A protein surface that mixes exposed hydrophobic side chains with charges of both signs poses a double problem. A binder must cover the nonpolar groups while compensating the polar ones for the water they lose. One such site lies on deoxyribose-phosphate aldolase from Microcystis aeruginosa, and a 94-residue helical minibinder was varied against it.

Target sequence: MAITDSDLDLAQYIDHSLLIPTATSEQLEAYCQQAEQYRFPTVCVYPAAVKQAVQLLHGKKTLVSTVIGFPAGATTSAVKRYEALEAVDNGAKELDVVINLGWLKDGKSEQLFQEIASICQETGQTVKAILETSQLTDTEKRLAAEICMDAGVSYLKTSTGWFGGATVSDVKFLKEISKGRVGIKASGGIRTLEQAIALIRAGATRLGTSRGVDLVRQQKAAFEE

Starting binder: ELERFFRNLARDRDEILRLHERAFRALRRGNGDRYGGLPVFERYRAYRRFMFEEYGRYGRDVKSDKEFDRLMYLVYLAMRNDGLSPDEALRAAV

Backbone model:
């Protein structure tokens, strides 16, 4: 696809993420104001912040996304399910769920399917499965992607950001596997306009970043030449 | 719910059941012992793959794909929890 910088509405790709463990209410307020101002599709926050984020964005188009089983993916399926349902009750509209990487490496495909499918079908919300691709072989990426797509996810997401970030090659690989069936969210380490555009050209349809404002500003600066 | 879905997409409950029965018969005829000896989840995956390909003949969009995924999840639960065959599970889900 031949996308030029001037044709790209970068803001519409951005899940504006505040996922540091020390996040304060003031930082959350700032992130929500930024997402509304720049018209990002979501702010992405920890579950404990969902209620406040939803209140701050009342009447606005920006949605609240949260993370489930994040970052390790190693909580029990019952706990992830409860966390997801509670977040939806508190107003979350998108859920970024970390898969159980140990189960994936053990070949426990049914357990992986059951966990993700129950969350997709019982919440009825957009689910993005975080695969942590930097920790996986290509065989494991393919298995995880296929199981999660069968489970009903809306996106395959590359990374938590805690164990490495998105690469162009992983986004391309996930795009090849999915054949357009689901969206691809790239996250982790996206700091420059060039990185963001490269990931979008590779097939990402959402970007997870804490630097959404900076990326949009970089794009505006490039056009003012 | 499911009945409204099928009415709206030019497929009725009976058409989905006929596709299911044809798929199941084809799987048993050509691979009966192979699939009969597989764990429930692997039998479910084979069934789901076949149905997804047949369902694709009716055109796919985001709404119909999500409703297909929901139907297949209900089939899975009936196979796993109640020991039903894919045919029985589909009939229970619709």
């Amino acid at each position: 696809m031949a996308i030029t910088d001037s044709d790209l509405d970068l803001a519409q790709y951005i899940d504006h993420s505040l996922l540091i463990p020390t996040a304060t209410s003031e930082q959350l307020e700032a992130y929500c104001q930024q997402a509304e101002q720049y018209r990002f599709p979501t702010v992405c926050v920890y579950p404990a912040a969902v209620k406040q984020a939803v209140q701050l964005l009342h009447g606005k188009k920006t949605l609240v996304s949260t993370v489930i089983g994040f970052p390790a993916g190693a909580t029990t399926s019952a706990v992830k399910r409860y966390e997801a349902l509670e977040a939806v009750d508190n107003g979350a509209k998108e859920l970024d769920v970390v898969i159980n990487l140990g189960w994936l490496k053990d070949g426990k495909s049914e357990q992986l399917f059951q966990e993700i499918a129950s969350i997709c079908q019982e919440t009825g919300q957009t689910v993005k499965a975080i695969l942590e691709t930097s920790q996986l072989t290509d065989t494991e990426k393919r298995l995880a992607a296929e199981i999660c797509m069968d489970a009903g996810v809306s996106y395959l997401k590359t990374s938590t950001g805690w164990f490495g970030g998105a690469t162009v090659s992983d986004v391309k690989f996930l795009k090849e596997i999915s054949k357009g069936r689901v969206g691809i969210k790239a996250s982790g380490g996206i700091r420059t306009l060039e990185q963001a555009i490269a990931l979008i050209r590779a097939g990402a349809t959402r970007l997870g970043t804490s630097r959404g404002v900076d990326l949009v500003r970089q794009q505006k600066a490039a056009f003012e030449e | 719910e499911l009945e409204r879905f099928f009415r709206n997409l030019a497929r009725d409950r009976d058409e989905i059941l006929r596709l299911h029965e044809r798929a199941f018969r084809a799987l048993r005829r050509g691979n009966g012992d192979r699939y009969g000896g597989l764990p429930v989840f692997e039998r479910y995956r084979a069934y789901r793959r076949f149905m997804f390909e047949e369902y694709g003949r009716y055109g796919r969009d985001v709404k119909s794909d999500k409703e297909f995924d929901r139907l297949m999840y209900l089939v899975y639960l009936a196979m796993r929890n109640d020991g039903l065959s894919p045919d029985e599970a589909l009939r229970a889900a619709v």

All structures and effects described here came from computational prediction, and none was confirmed by experiment.

In the starting binder's third helix, Phe41 rested against target Ser109, Glu110, Phe113 and Ile147, while Tyr44 met target Phe113 and Arg45 met target Ile147. Further along, Arg48 paired with target Asp150, and Phe52 lay against target Arg181. In the fourth helix, Tyr73 covered target Ala117 and Gln121, and Tyr76 engaged target Glu110, Phe113 and Gln114. Each mutant was made from, and compared with, the working design, the best sequence up to that point.

## Mutant 1

Asn31Tyr/Gly56Asp was expected to reduce affinity greatly. Neither original residue had a consistent partner on the target, and the mutant could not be placed reliably. The contacts did not explain the loss.

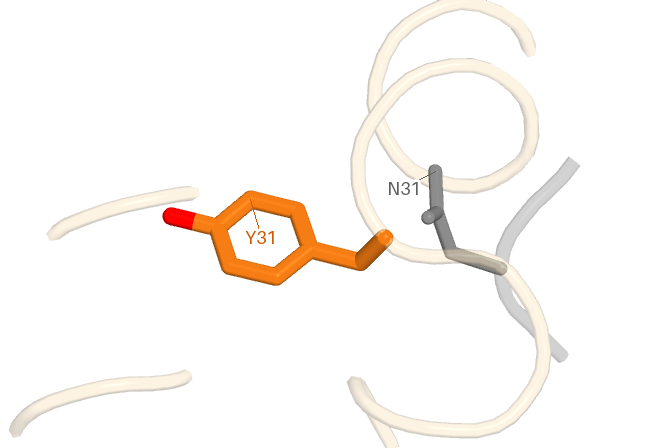
Asn31Tyr, with the old side chain gray and the new one orange; target residues, blue in these close-ups, are too distant to appear. Each close-up shows one of several predicted models, with close polar atoms joined by dashes; the text follows the consensus of the predictions, so the two can differ.

## Mutant 2

A large reduction in affinity was expected for Phe52Glu/Glu53Asp/Arg80Lys. Binder Phe52 had offered a nonpolar face to target Arg181, Arg80 had grazed target Glu110 and Gln114, and Glu53 had made no lasting contact. No dependable binding geometry remained. Replacing the ring with a strongly hydrated carboxylate may have contributed.

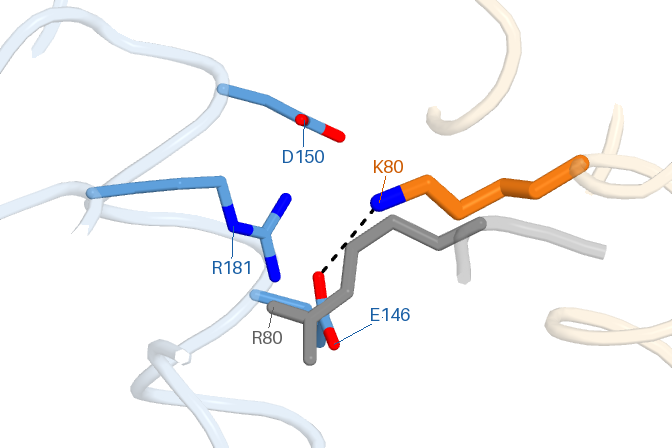
Arg80Lys, with the old binder superposed on the new pose, and target Glu146, Asp150 and Arg181.

## Mutant 3

With Phe41Tyr/Asp69His/Tyr76Arg, expected affinity was sharply reduced. Binder Phe41 and Tyr76 had both leaned on target Phe113, whereas Asp69 only skirted target Gln121 and Gly152. Bringing a hydroxyl and a charge to the aromatic cluster could have been costly, but the new complex was too uncertain to show this.

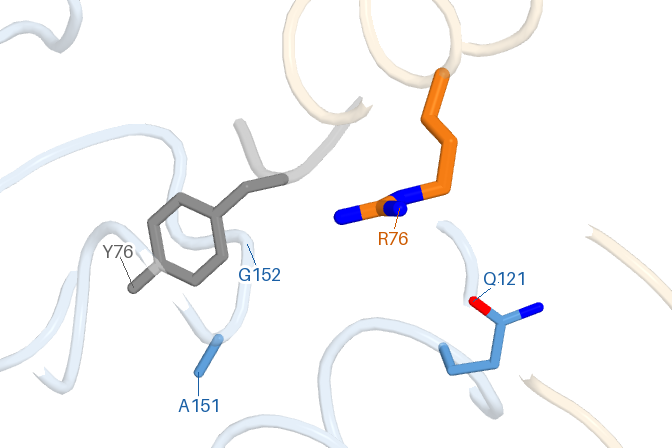
Tyr76Arg, with the old binder overlaid on the new pose, and target Gln121, Ala151 and Gly152.

## Mutant 4

Arg48Lys/Arg80His was expected to reduce affinity. Binder Lys48 kept the hydrogen bond to the backbone of target Asp150 but lost arginine's salt bridge and packing there. Binder His80 gained a hydrogen bond to target Glu110, while Phe41 slipped off target Ile147. Arginine's broad guanidinium group may engage backbone and carboxylate together more easily than lysine's amine can.

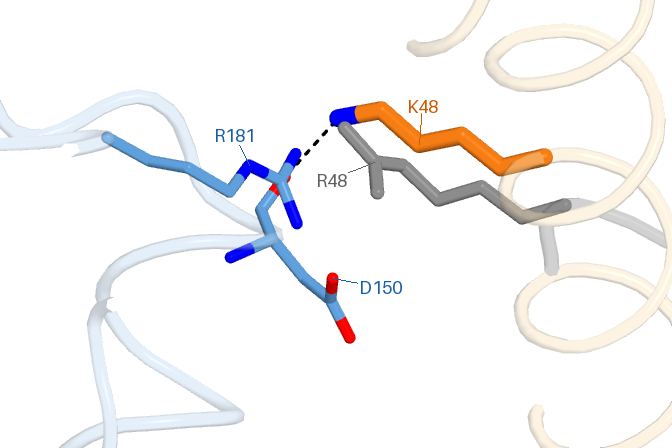
Arg48Lys beside target Asp150 and Arg181.

## Mutant 5

The pair Arg70His/Arg80Glu was expected to reduce affinity severely, and it gave no credible complex. The binder's arginines had made only glancing contact, Arg70 with target Gln121 and Arg80 with target Glu110 and Gln114. Repulsion between the new glutamate and target Glu110 was one plausible cause.

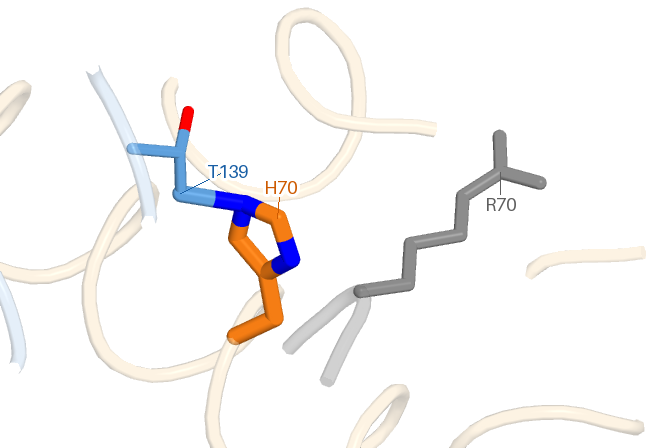
Arg70His, with the old binder superposed on the new pose, and target Thr139.

## Mutant 6

For Phe41Leu/Tyr55Trp/Arg80Lys, the expectation was much reduced affinity. The binder had no well-defined placement. Of its replaced residues, Tyr55 and Arg80 had made little or no contact, so suspicion fell on position 41, where leucine offers less surface than phenylalanine to span target Phe113 and Ile147.

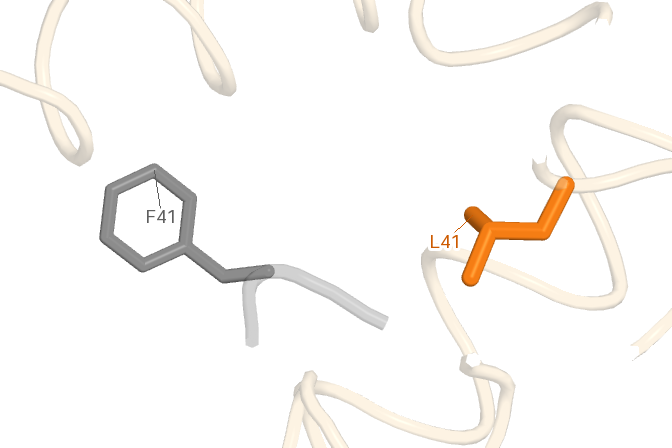
Phe41Leu, with the old binder overlaid on the new pose and no target residue near enough to draw.

## Mutant 7

Asn31Tyr/Asp69Asn was expected to enhance affinity and became the working design. Binder Asn69 settled against target Gly152, which the aspartate had only brushed, while Tyr31 in the first helix stayed off the interface. A neutral amide is cheaper to desolvate than a carboxylate, which may have allowed the closer approach, although neither mutation was tested alone. Tyr31, also present in mutant 1, was evidently acceptable in this combination.

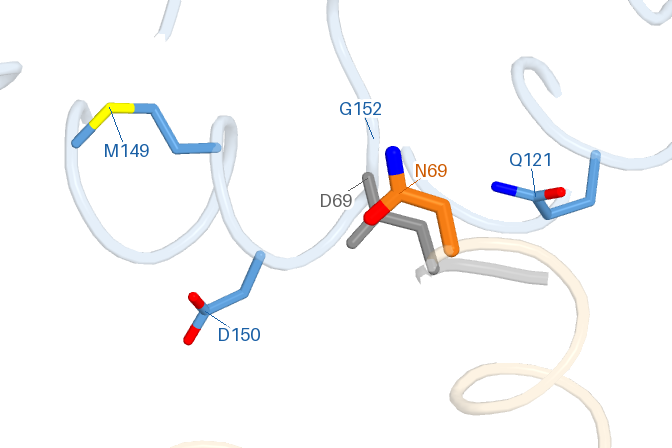
Asp69Asn among target Gln121, Met149, Asp150 and Gly152.

## Mutant 8

Arg48Ala/Lys63Tyr/Arg80Tyr brought a steep reduction in expected affinity. Binder Ala48 could not reach target Asp150, and Tyr80 merely lay against target Glu110, where the working design's arginine formed a salt bridge. Loop position 63 remained out of contact. Binder Arg45 switched from target Asp150 to Glu146, and both it and Phe41 left target Ile147. Lost ion pairs and lost nonpolar cover probably acted together.

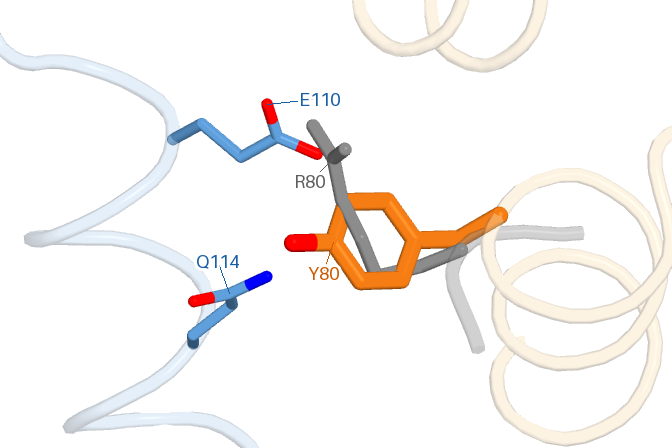
Arg80Tyr beside target Glu110 and Gln114.

## Mutant 9

Combining Arg45Phe/Tyr73His/Arg80Tyr was expected to reduce affinity greatly. The mutations removed the binder charges paired with target Asp150 and Glu110, and put a smaller, more polar ring where Tyr73 had covered target Ala117, Ser118 and Gln121. With no trustworthy new geometry, these costs could not be separated.

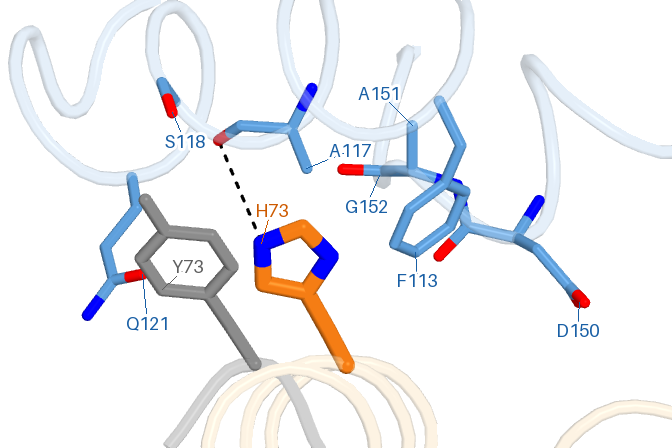
Tyr73His with nearby target residues, including Phe113, Ala117, Ser118 and Gln121.

## Mutant 10

Tyr44Phe/Tyr76Phe/Ser85Thr was expected to leave affinity about the same and was not retained. Both rings still met target Phe113, and binder position 85 remained uninvolved. Binder Phe76 gave up the hydrogen bonds to target Glu110 and Gln114, and Arg80 lost its salt bridge. New contacts included a hydrogen bond from binder Tyr73 to target Gln114. The hydroxyls therefore seemed dispensable, or at least readily compensated.

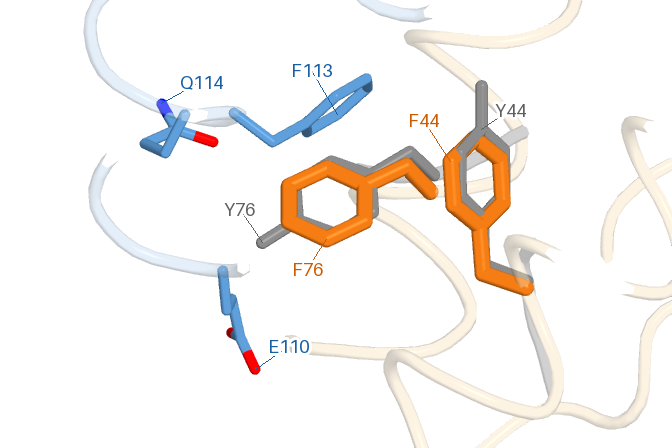
Tyr76Phe and Tyr44Phe with target Glu110, Phe113 and Gln114.

## Mutant 11

Little change in affinity was expected from Pro39Asp/Phe52Leu/Ala78Gly, so the working design stood. Binder Leu52 lay against target Arg181 as phenylalanine had, suggesting that this contact did not require an aromatic ring. The other two positions had no regular target partner before or after.

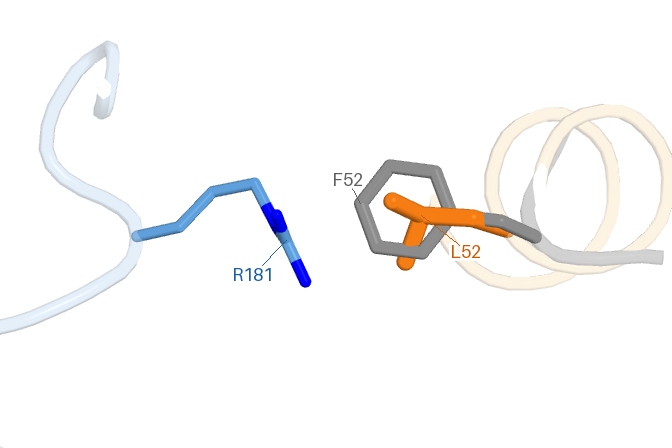
Phe52Leu beside target Arg181.

## Mutant 12

Enhanced affinity was expected for Tyr44Trp/Phe52Leu/Gly56Asp, and all three mutations were carried forward. The larger ring of binder Trp44 kept target Phe113 and extended to Asp150. Binder Leu52 maintained the packing against target Arg181, while Asp56, a helical turn away, added a salt bridge to it that glycine could not make. Either new contact could have helped. Gly56Asp had also been part of mutant 1, a warning against judging a mutation from a single combination.

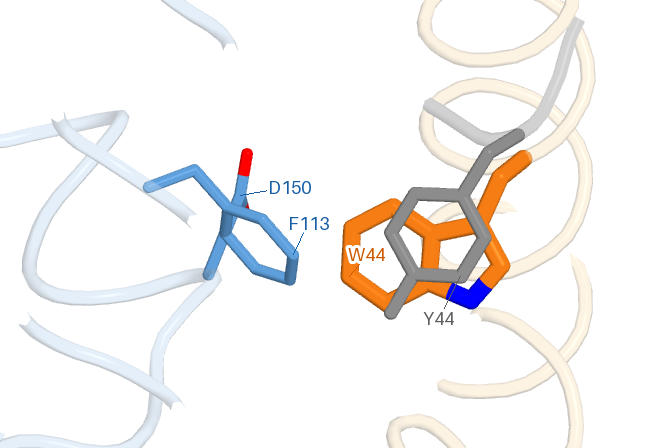
Tyr44Trp with target Phe113 and Asp150.

## Mutant 13

Asp12Arg/Lys63Leu/Ala92Arg was expected to enhance affinity and joined the working design. These positions, in the binder's first helix, a loop and the fifth helix, made no persistent target contact in either form. The contacts thus gave no explanation, though a more positive net charge might have suited the site's acidic residues.

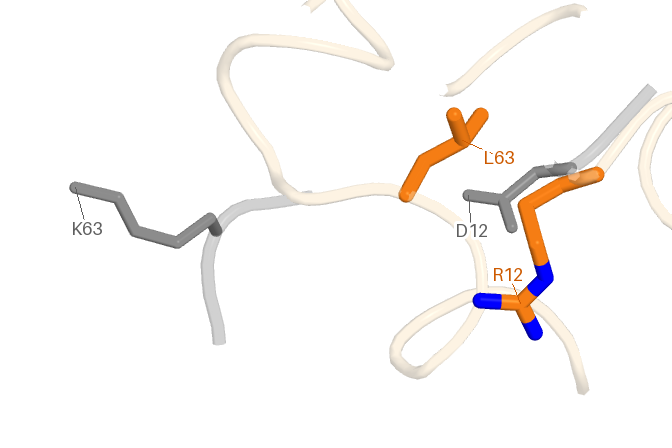
Asp12Arg and Lys63Leu, with no target residue close enough to show.

## Mutant 14

With Phe41Leu/Leu52Glu/Arg80Lys, affinity was expected to be heavily reduced. Binder Leu41 retained target Ser109, Glu110 and Phe113 but lost Ile147, as did binder Arg45. Binder Glu52 formed a salt bridge to target Arg181, yet leucine's packing and the bridge from Asp56 disappeared. Since binder Lys80 still paired with target Glu110, lost nonpolar contact was the likelier cause.

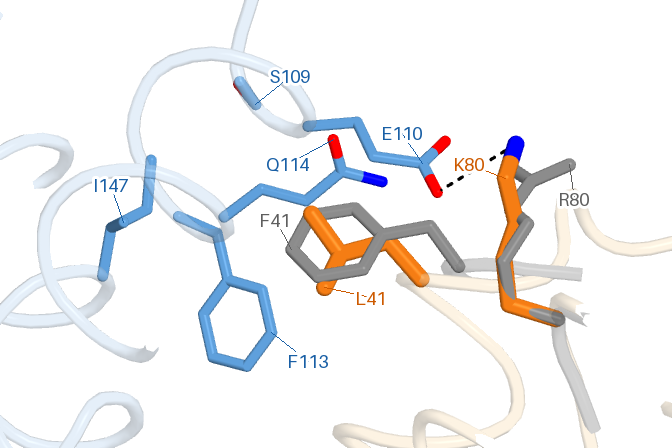
Phe41Leu and Arg80Lys with target Ser109, Glu110, Phe113, Gln114 and Ile147.

## Mutant 15

Gly30Glu/Trp44Phe/Arg80Lys left expected affinity essentially unchanged and was set aside. Binder Phe44 held target Phe113 without reaching Asp150, Lys80 preserved the salt bridge to target Glu110, and position 30 stayed clear of the site. Tryptophan's extra reach appeared unnecessary in this background.

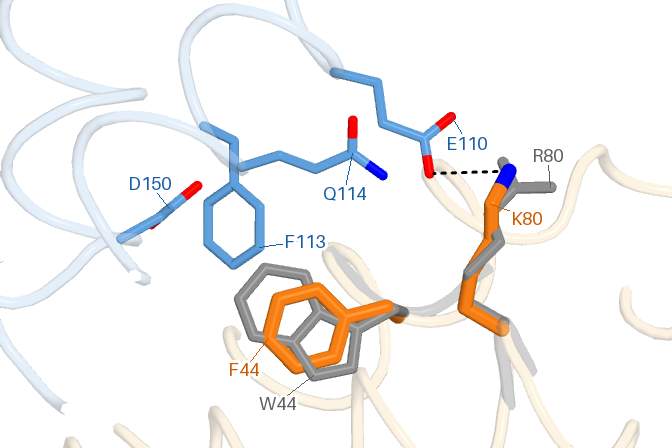
Trp44Phe and Arg80Lys with target Glu110, Phe113, Gln114 and Asp150.

## Mutant 16

No appreciable shift in affinity was expected from Glu1Asp/Asp65Glu/Arg80Lys, which was not adopted. Binder Lys80 again replaced arginine opposite target Glu110, and the terminal residue made no steady contact. The longer binder Glu65 reached target Arg181, but this extra salt bridge came with no net benefit, perhaps because binder Asp56 already paired with that charge.

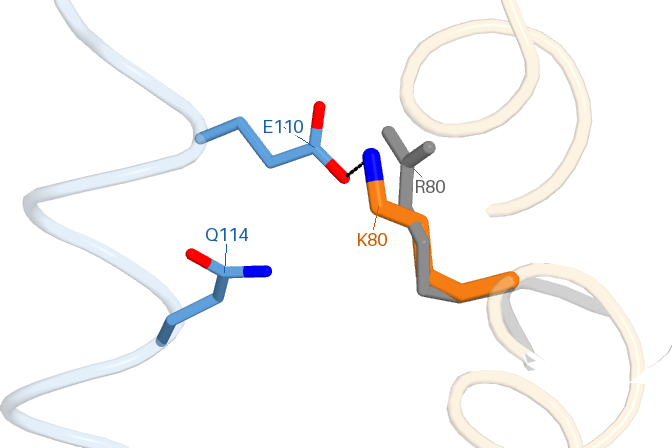
Arg80Lys beside target Glu110 and Gln114.

## Mutant 17

Phe41Lys/Arg70His/Tyr73Val was expected to reduce affinity drastically, and no reliable bound arrangement emerged. In the working design, Arg70 had hydrogen-bonded to the backbone of target Gln121, and Tyr73 had covered target Ala117 and Gln121. Shortening both may have compounded the cost of placing a charge where binder Phe41 had met target Phe113 and Ile147.

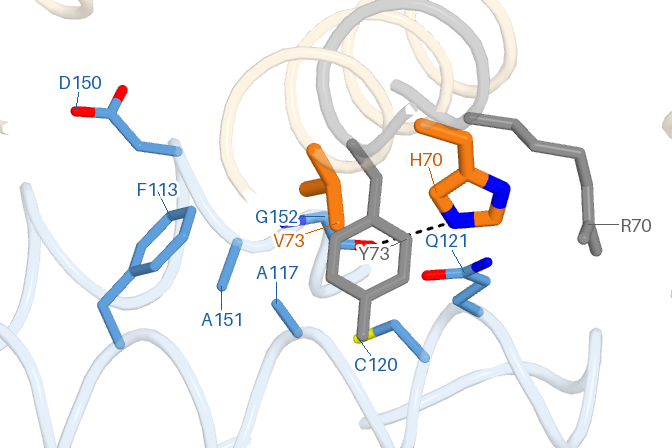
Tyr73Val and Arg70His with target residues including Phe113, Ala117, Cys120 and Gln121.

## Mutant 18

Greatly reduced affinity was expected for Phe41Met/Leu52Glu/Asp56Glu. Binder Met41 touched target Glu110 and Phe113 but missed Ser109 and Ile147, and binder Arg45 also withdrew from Ile147. Binder Glu52 took over the salt bridge to target Arg181, which Glu56 scarcely reached. New ion pairs, from binder Arg45 to target Glu146 and binder Arg49 to target Asp150, apparently could not make up for the lost packing.

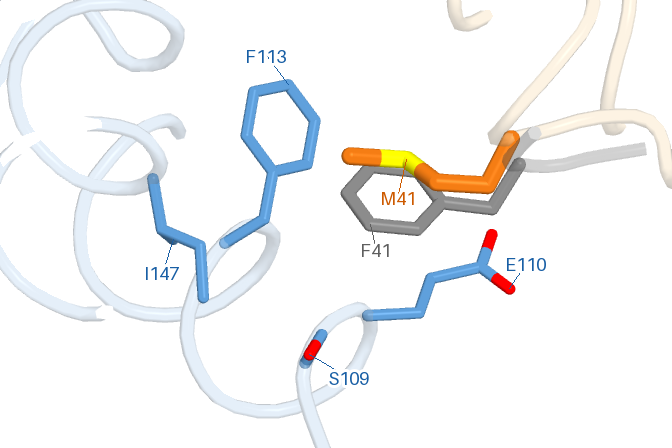
Phe41Met with target Ser109, Glu110, Phe113 and Ile147.

## Mutant 19

Phe24Leu/Trp44Phe/Tyr55Trp was expected to hold affinity roughly level and was not kept. Binder Phe44 again retained target Phe113 while releasing Asp150. Binder Trp55 lost tyrosine's faint contact with target Arg181, which gained a salt bridge from binder Glu53. Position 24 lay outside the interface throughout. Once more, a smaller ring seemed sufficient at position 44.

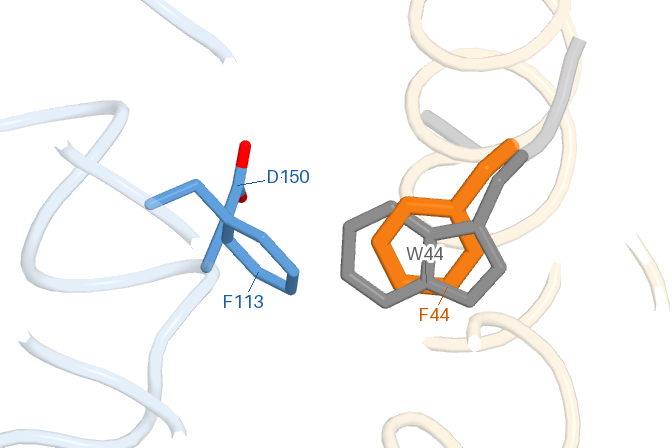
Trp44Phe beside target Phe113 and Asp150.

## The preferred design and its chemistry

Mutant 13 was the best design overall, with greatly enhanced expected affinity relative to the start. It carried Asp12Arg/Asn31Tyr/Tyr44Trp/Phe52Leu/Gly56Asp/Lys63Leu/Asp69Asn/Ala92Arg, and its interface was predicted with confidence.

Final sequence: ELERFFRNLARRRDEILRLHERAFRALRRGYGDRYGGLPVFERWRAYRRFMLEEYDRYGRDVLSDKEFNRLMYLVYLAMRNDGLSPDEALRRAV

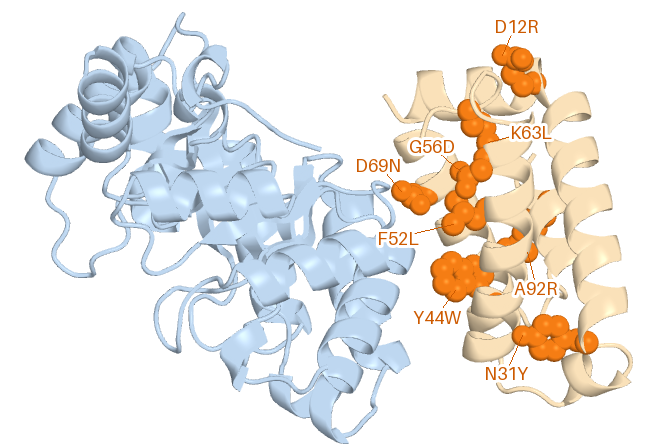
The final complex, with the target pale blue, the binder pale orange and side chains that differ from the start as orange spheres.

The predictions favored an aromatic core around target Phe113. At binder position 41 this meant phenylalanine, which also reached target Ile147. Every poorer mutant that kept a defined geometry had lost that contact. Position 44 accepted tyrosine, phenylalanine or tryptophan, and position 76 tyrosine or phenylalanine. Nearby, the favored binder placed Tyr73 over target Ala117 and Gln121, Arg70 at the backbone of Gln121, and neutral Asn69 against target Gly152.

Around this core, the predictions favored complementary charges: binder Arg45 and Arg48 at target Asp150, and arginine or lysine at position 80 opposite target Glu110. Target Arg181 was best met by a nonpolar residue at binder position 52 together with aspartate at 56.

They disfavored combinations that replaced binder Phe41, Arg48, Arg70 or Tyr73, put glutamate at 52, or removed the positive charge at 80, although none of these changes was tested alone. Extra salt bridges did not restore predicted affinity when the nonpolar cover of target Ile147 was lost.